# Side-chain substitutions in a minibinder against ThiQ

The target is the bacterial thiamine import ATP-binding protein ThiQ: MAETGLCLDNLQIHHRDGRLLAAVNTQVAPGTVVSLMGPSGVGKSTILSAITGALAPEFTCSGVITLNGRKLNELAPQKRRVGILFQDHLLFPHLSVGQNIGFGLPPGVDDRATKIDAALYEIGLEGFTNRDPDTLSGGQRARVALMRMLLAEPEAILLDEPFSRLDATLRDRMRKLVFDRARAANLPVLMVTHDKADADAAGGEVIELTLSD

The starting design is a three-helix minibinder of 66 residues: DRPARFFRYALRYIQLGFVDIDELRRIFRDFADRLKREAKRRGDPPRAEEIDEMFRRFEEALEEFR

The two are predicted to dock like this:
């Protein structure tokens, strides 16, 4: 039971010269959110990169990262089953909205077109299959990116400033969508944010990161 | 420059999780090919070579995650 969820056991990120950038020790239980807060440059996004397995070469990582009892540290990113939602959402600009959604679907699933259309209907973008993602509003792009991630059936969700580029009214709606979906799927969520309202809406543990001396 | 920014952030696409590296390479190759065709239509062969180099750097970055 202690092996469920996303566990960061004495996770430390250092610069190559040995200076500590960030340290986190926490357990994110299934269906809960932990929010990492702190000033710019404190290493919030770098912690997420360590968990996804894409830590930049100027950093090193120590400590143990486990997900549902499985150690992630030496796994390639594509084997970790960790989904991430970025601030800029990272849609593929040369693929249609439907093709962006479909990138999340596991290989070999049947009826991909039907699943893509159902996903678009679910997020309020029925009929958008052939749309150019550059024509979408920020809120529409966020919903496409979220659905793309969820269709991959991740075992954990990472959020990197997920609502910061949305209008205030869209933020509340997107917070609800993301957190309700994660809770319904019983997924552990680790969110990086500078916005207290994001952490308040998430309702879980808040960890303040401080700049190291 | 939008194409340069897109390739410069290439490793972030690996972070999306559940990424088939060969599929990601194919997606980015298609993008590079479209940009090269546009550069050739505009009479800009040096731009097409620039796009090729961006794609090669992206491929090298991807191989680190196989």
């Amino acid at each position: 039971m202690a092996e469920t969820g996303l566990c960061l056991d004495n996770l430390q990120i250092h610069h190559r010269d040995g200076r500590l950038l960030a340290a986190v020790n926490t357990q994110v239980a299934p269906g809960t959110v932990v929010s990492l807060m702190g000033p710019s440059g404190v290493g919030k996004s770098t912690i997420l990169s360590a968990i996804t397995g894409a830590l930049a070469p100027e950093f090193t990582c120590s400590g143990v990262i486990t997900l549902n009892g499985r150690k992630l540290n030496e796994l390639a990113p594509q084997k970790r089953r960790v989904g991430i939602l970025f601030q800029d959402h990272l849609l593929f600009p040369h693929l249609s909205v439907g093709q962006n959604i479909g990138f999340g679907l596991p290989p070999g699933v049947d009826d991909r077109a039907t699943k893509i259309d159902a996903a678009l209907y679910e997020i309020g973008l029925e009929g958008f299959t052939n749309r150019d993602p550059d024509t979408l509003s920020g809120g529409q792009r966020a919903r496409v990116a979220l659905m793309r991630m969820l269709l991959a059936e991740p075992e954990a969700i990472l959020l990197d400033e997920p609502f910061s580029r949305l209008d205030a009214t869209l933020r509340d709606r997107m917070r609800k969508l993301v957190f309700d979906r994660a809770r319904a799927a019983n997924l552990p969520v680790l969110m990086v944010t500078h916005d207290k309202a994001d952490a308040d809406a998430a309702g879980g543990e808040v960890i303040e990161l401080t700049l190291s001396d | 420059d939008r194409p340069a920014r897109f390739f410069r952030y290439a490793l972030r696409y690996i972070q999306l999780g559940f990424v088939d590296i060969d599929e990601l390479r194919r997606i980015f190759r298609d993008f590079a090919d479209r940009l090269k065709r546009e550069a050739k239509r505009r009479g800009d062969p040096p731009r097409a070579e620039e796009i090729d180099e961006m794609f090669r750097r992206f491929e090298e970055a991807l191989e680190e995650f196989r």

The site on ThiQ combines a largely nonpolar surface (Phe86, Leu90, Phe92, Pro93, Phe103) with polar residues including Ser49, Thr52, Asp88 and His94. All structures and binding outcomes here are predicted, and none has been measured. Each candidate is made from, and compared with, the best design so far, called the incumbent.

## R12K, I21L and E23R

Binder Arg12 lies against target Phe86 and Leu90 and pairs with Asp88, while binder Ile21 and Glu23 contact target Gln78 and Phe103, respectively. The candidate is a better predicted binder and becomes the incumbent. Lys12 and Leu21 keep the packing, though the salt bridge disappears. Arg23 hydrogen-bonds to the target backbone at Gly102, Phe103 and Leu105, which may outweigh repulsion from nearby Arg112, but no substitution is isolated.

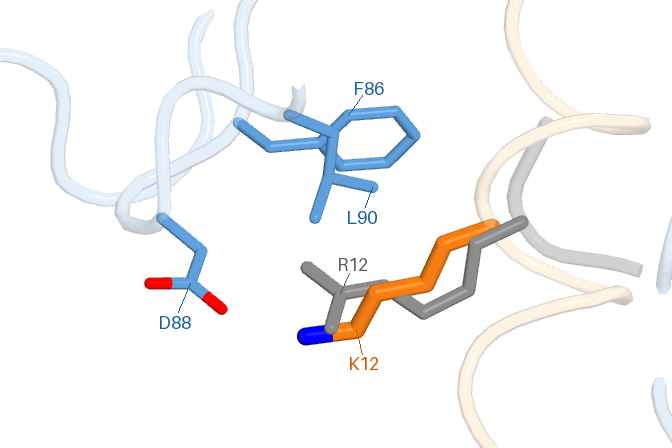
R12K, with the old side chain gray, the new one orange, and target Phe86, Asp88 and Leu90 blue. Here and below, any dashes link polar atoms that lie close in one sampled model; the text follows the consensus of the predictions, so the two can differ.

## Y9G, K12A and G17K

Binder Lys12 rests on target Phe86 and Leu90, Tyr9 grazes target Asp88 and Leu90, and the loop residue Gly17 lies near target Pro77. Predicted binding is far weaker, and no reliable placement emerges. Lost side-chain bulk and a flexible glycine within helix 1 may both contribute.

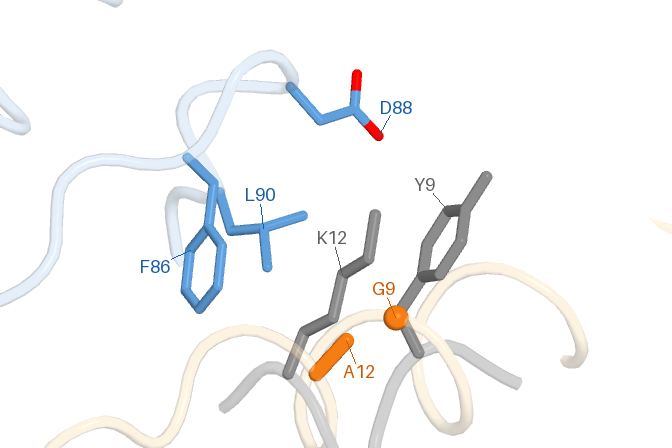
K12A and Y9G, laid onto the incumbent's pose beside target Phe86, Asp88 and Leu90.

## K12Y, I14W and F65V

Here Lys12 changes alongside Ile14, which brushes target Pro77, and Phe65 of helix 3, which covers target Ala54 and Pro77. The modelled interface deteriorates. In a shifted pose, Tyr12 keeps only target Phe86, Trp14 skims target Gln78 and Val65 makes no lasting contact. The added rings apparently fail to replace the lost packing.

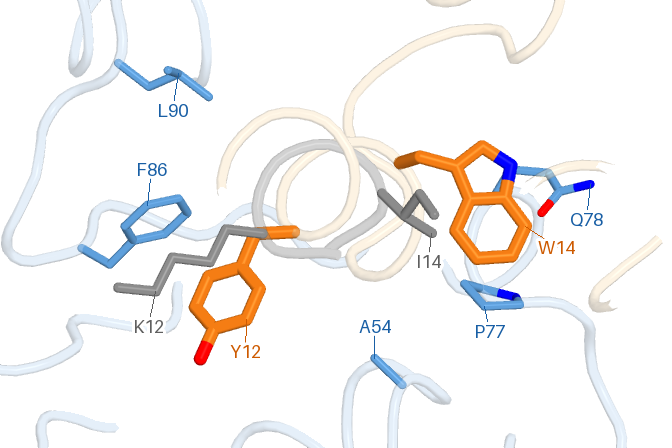
K12Y and I14W among target Ala54, Pro77, Gln78, Phe86 and Leu90.

## I14S, Q15M and V19A

Next to Ile14, binder Gln15 hydrogen-bonds to target Ser49 and fits against Thr52, Ala54 and Phe86; binder Val19 meets target Phe103. By the model, this candidate is far less likely to bind. Its placement is uncertain, but methionine cannot reproduce the amide's hydrogen bonding, and the other substitutions remove nonpolar surface.

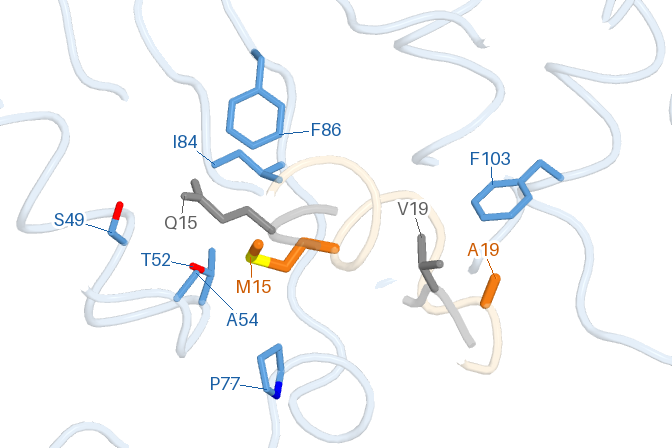
Q15M and V19A with target Ser49, Thr52, Ala54, Phe86 and Phe103.

## F18L, L21F and I27K

Binder Phe18 touches target Gly83 and Ala152, Leu21 touches target Gln78, and Ile27 sits among target Phe92, Leu95 and Phe103. The result is a much poorer predicted binder, without a dependable pose. A charge in the nonpolar surroundings of position 27 is one plausible cause.

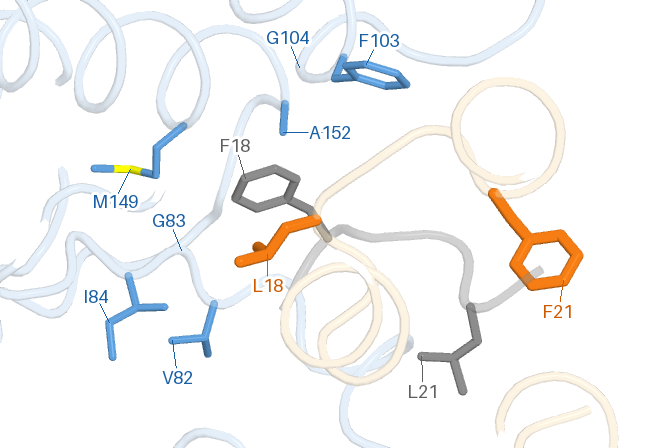
F18L and L21F with target Gly83, Phe103 and Ala152.

## K12L, Q15N and L24R

Binder Lys12 and Gln15 share target Phe86, while Leu24 of helix 2 leans on target Phe92. These substitutions are expected to reduce affinity greatly, and the model cannot settle on a complex. Asparagine may be too short to reach target Ser49, and arginine may suit the nonpolar patch badly.

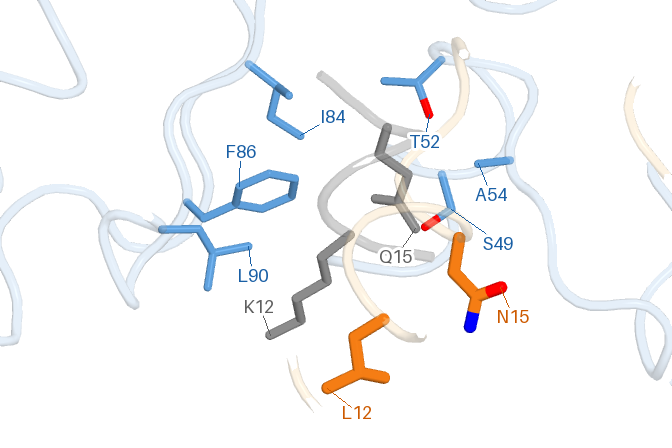
Q15N and K12L, laid onto the incumbent's pose near target Ser49, Thr52, Phe86 and Leu90.

## K12Q

Binder Lys12, against target Phe86 and Leu90, now changes alone. Predicted binding is weaker. Gln12 retains Phe86 but loses Leu90, and binder Leu16 parts from Phe86. Since arginine and lysine both reach Leu90, a long, positive side chain probably suits this spot near target Asp88.

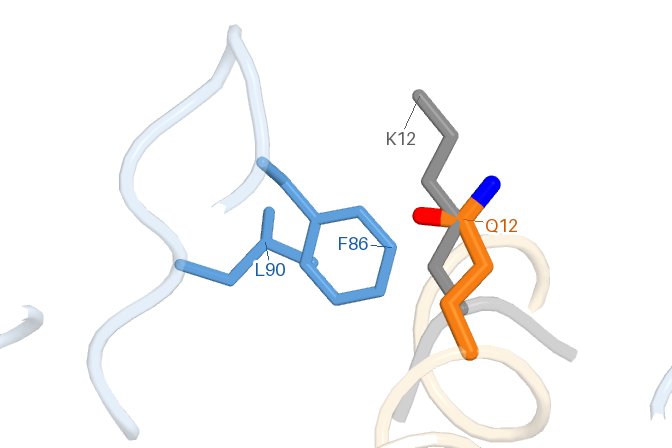
K12Q beside target Phe86 and Leu90.

## F31Y

Binder Phe31, in helix 2, lies against target His94. With tyrosine there, the modelled interface improves greatly, and this candidate becomes the incumbent. Tyr31 contacts target Pro93 as well as His94, although binder Ile27 leaves target Leu95 and Phe65 leaves target Pro77. Fuller coverage of the target loop may explain the gain; no hydrogen bond from the new hydroxyl is seen.

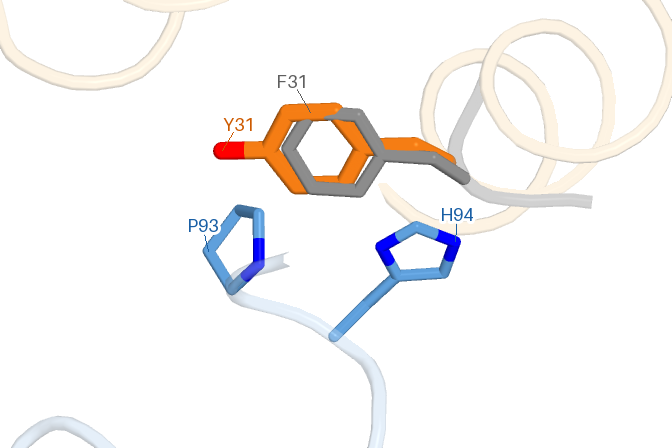
F31Y beside target Pro93 and His94.

## L16I, G17P and A48V

Binder Leu16 contacts target Phe86, Gly17 lightly touches target Pro77, Gln78 and Val82, and Ala48 has no stable target partner. The candidate is a far poorer predicted binder. Ile16 moves to target Phe103 and Arg148, and Pro17 to a patch including target Val82 and Ala152, while binder Gln15 loses its bond to target Ser49. Proline and a β-branched neighbour may distort the end of helix 1.

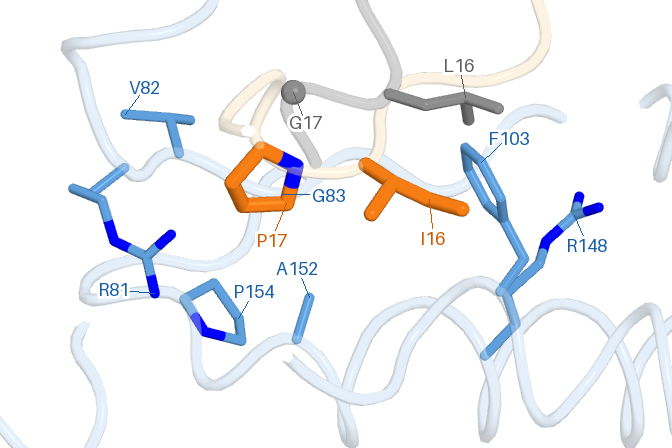
L16I and G17P with target Val82, Phe103, Arg148 and Ala152.

## Q15R, F28M and R34E

In the incumbent, Gln15 hydrogen-bonds to target Ser49 and Thr52, Phe28 meets target Phe92, and Arg34 bonds to the backbone of target His94. Predicted binding falls sharply. The binder shifts: Met28 keeps Phe92, but Arg15 holds only target Ala54 and Glu34 scarcely reaches His94. The lost hydrogen bonds are a likely cost.

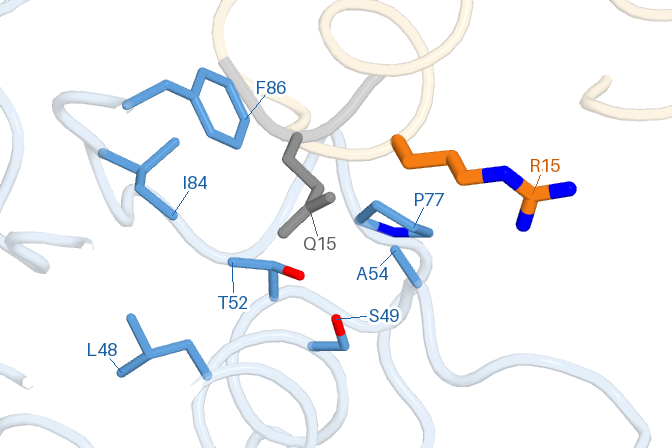
Q15R with target Ser49, Thr52, Ala54 and Phe86.

## Y9I, Y13A and I27V

Binder Tyr9 hydrogen-bonds to target Asp88, Tyr13 to the backbone of target Leu91, and Ile27 to target His94 through a backbone bond. Binding becomes much less likely, by the model. All these bonds vanish, though Ile9 and Ala13 touch target Phe92 and Val27 touches target Leu95 and Phe103. Nonpolar contact alone seems insufficient compensation.

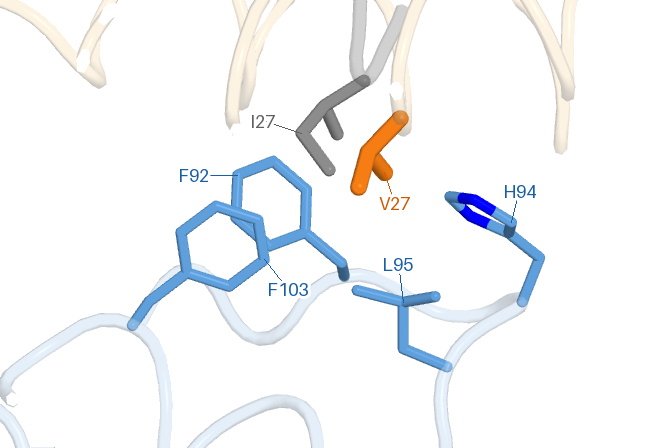
I27V among target Phe92, His94, Leu95 and Phe103.

## D20E, R34H and E64L

Binder Asp20 and Glu64 only skim target Gln78 and Pro57, respectively, whereas Arg34 holds target His94. The combination is expected to reduce affinity. Glu20 and Leu64 remain marginal and His34 has no steady partner, suggesting, without isolating, a need for arginine's reach.

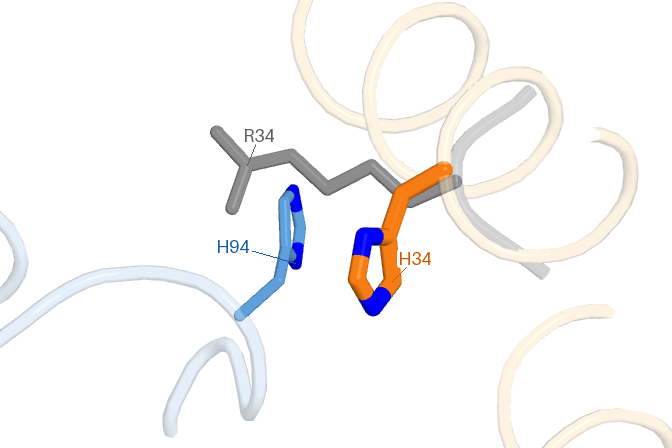
R34H beside target His94.

## F6G, Q15D and F18S

Gln15 changes with binder Phe6, which covers target Pro93, and Phe18, which now lies against target Phe103, Gly104, Arg148 and Ala152. The modelled interface deteriorates severely. In the altered pose, Gly6 and Ser18 make only glancing contacts and Asp15 keeps just target Ala54. Missing rings and a carboxylate unable to donate hydrogen bonds could each contribute.

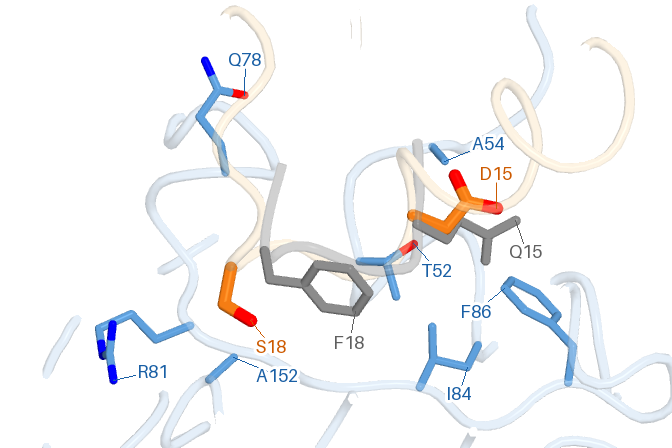
Q15D and F18S with target Thr52, Ala54, Phe86 and Ala152.

## Y9I

Binder Tyr9, bonded to target Asp88 and resting on Leu90, is replaced on its own. Predicted binding is much weaker. Ile9 meets target Leu90 and Phe92, but the binder moves, and Asp88 loses both the hydrogen bond and the salt bridge that Lys12 makes in the incumbent. Tyrosine therefore appears to help position helix 1.

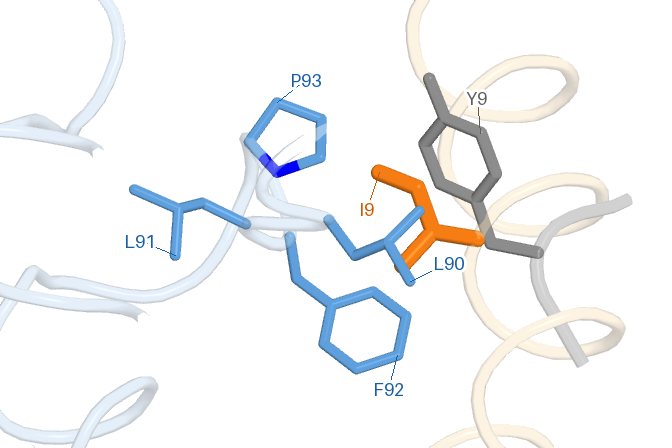
Y9I, with the old binder laid onto the new pose near target Leu90, Leu91, Phe92 and Pro93.

## D20Y

Asp20, in the binder's loop, makes only slight contact with target Gln78. The substitution yields a far poorer predicted binder. Tyr20 engages target Phe103, Gly104, Pro106 and Pro107, yet the pose changes and binder Leu11, Ile14 and Gln15 lose contacts. The new patch seems to draw helix 1 out of position.

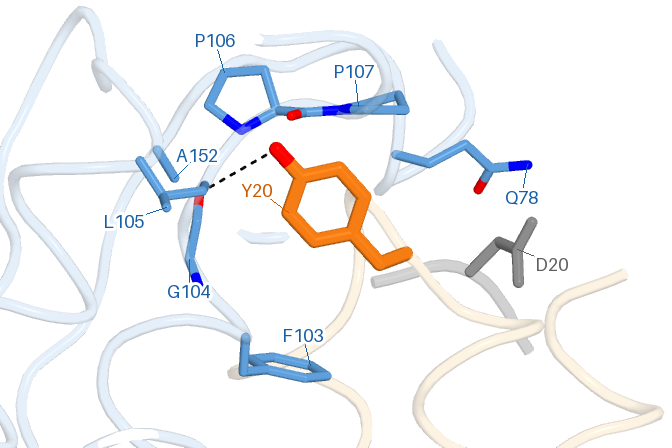
D20Y with target Gln78, Phe103, Gly104, Pro106 and Pro107.

## R2E, I14R and Q15Y

Binder Arg2 forms a salt bridge with target Asp134, Ile14 rests on target Pro77, and Gln15 bonds to target Ser49 and Thr52. The model finds this candidate far less likely to bind. The binder shifts, and none of the new residues holds a contact. Charge repulsion at position 2 and excess bulk at 15 are plausible causes.

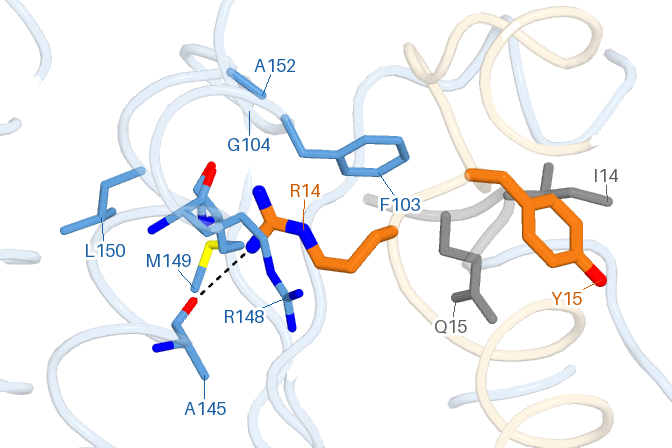
Q15Y and I14R, with the old binder laid onto the new pose near target Phe103, Arg148 and Ala152.

## The final design and the preferences of ThiQ

The best design carries R12K, I21L, E23R and F31Y, and is a far better predicted binder than the start, with a confidently modelled interface: DRPARFFRYALKYIQLGFVDLDRLRRIFRDYADRLKREAKRRGDPPRAEEIDEMFRRFEEALEEFR

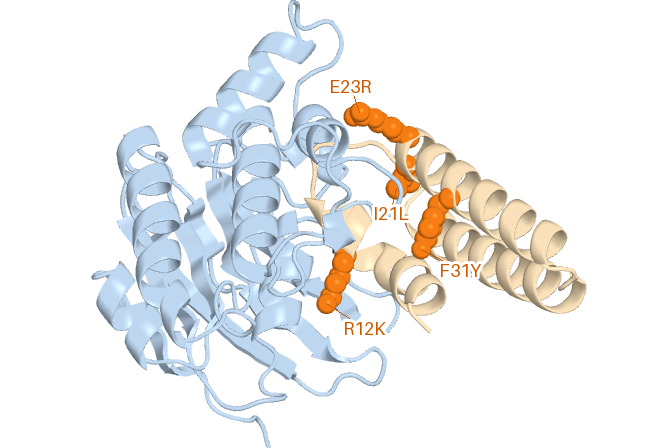
The final complex, with the target pale blue, the binder pale orange and side chains that differ from the start as orange spheres.

On binder helix 1, the predictions favor tyrosine at 9 and a long, positive side chain at 12, facing target Asp88 and Leu90. On helix 2 they favor tyrosine at 31, against target Pro93 and His94. Single substitutions support each of these.

Combined substitutions suggest, less firmly, keeping the hydrogen bonds of binder Tyr13, Gln15 and Arg34, along with nonpolar side chains at 18, 19, 24 and 27 around target Phe92 and Phe103. The predictions disfavor charges at 24 and 27, trimming interface aromatics, and tyrosine at 20, whose added contacts come with the loss of existing ones on helix 1.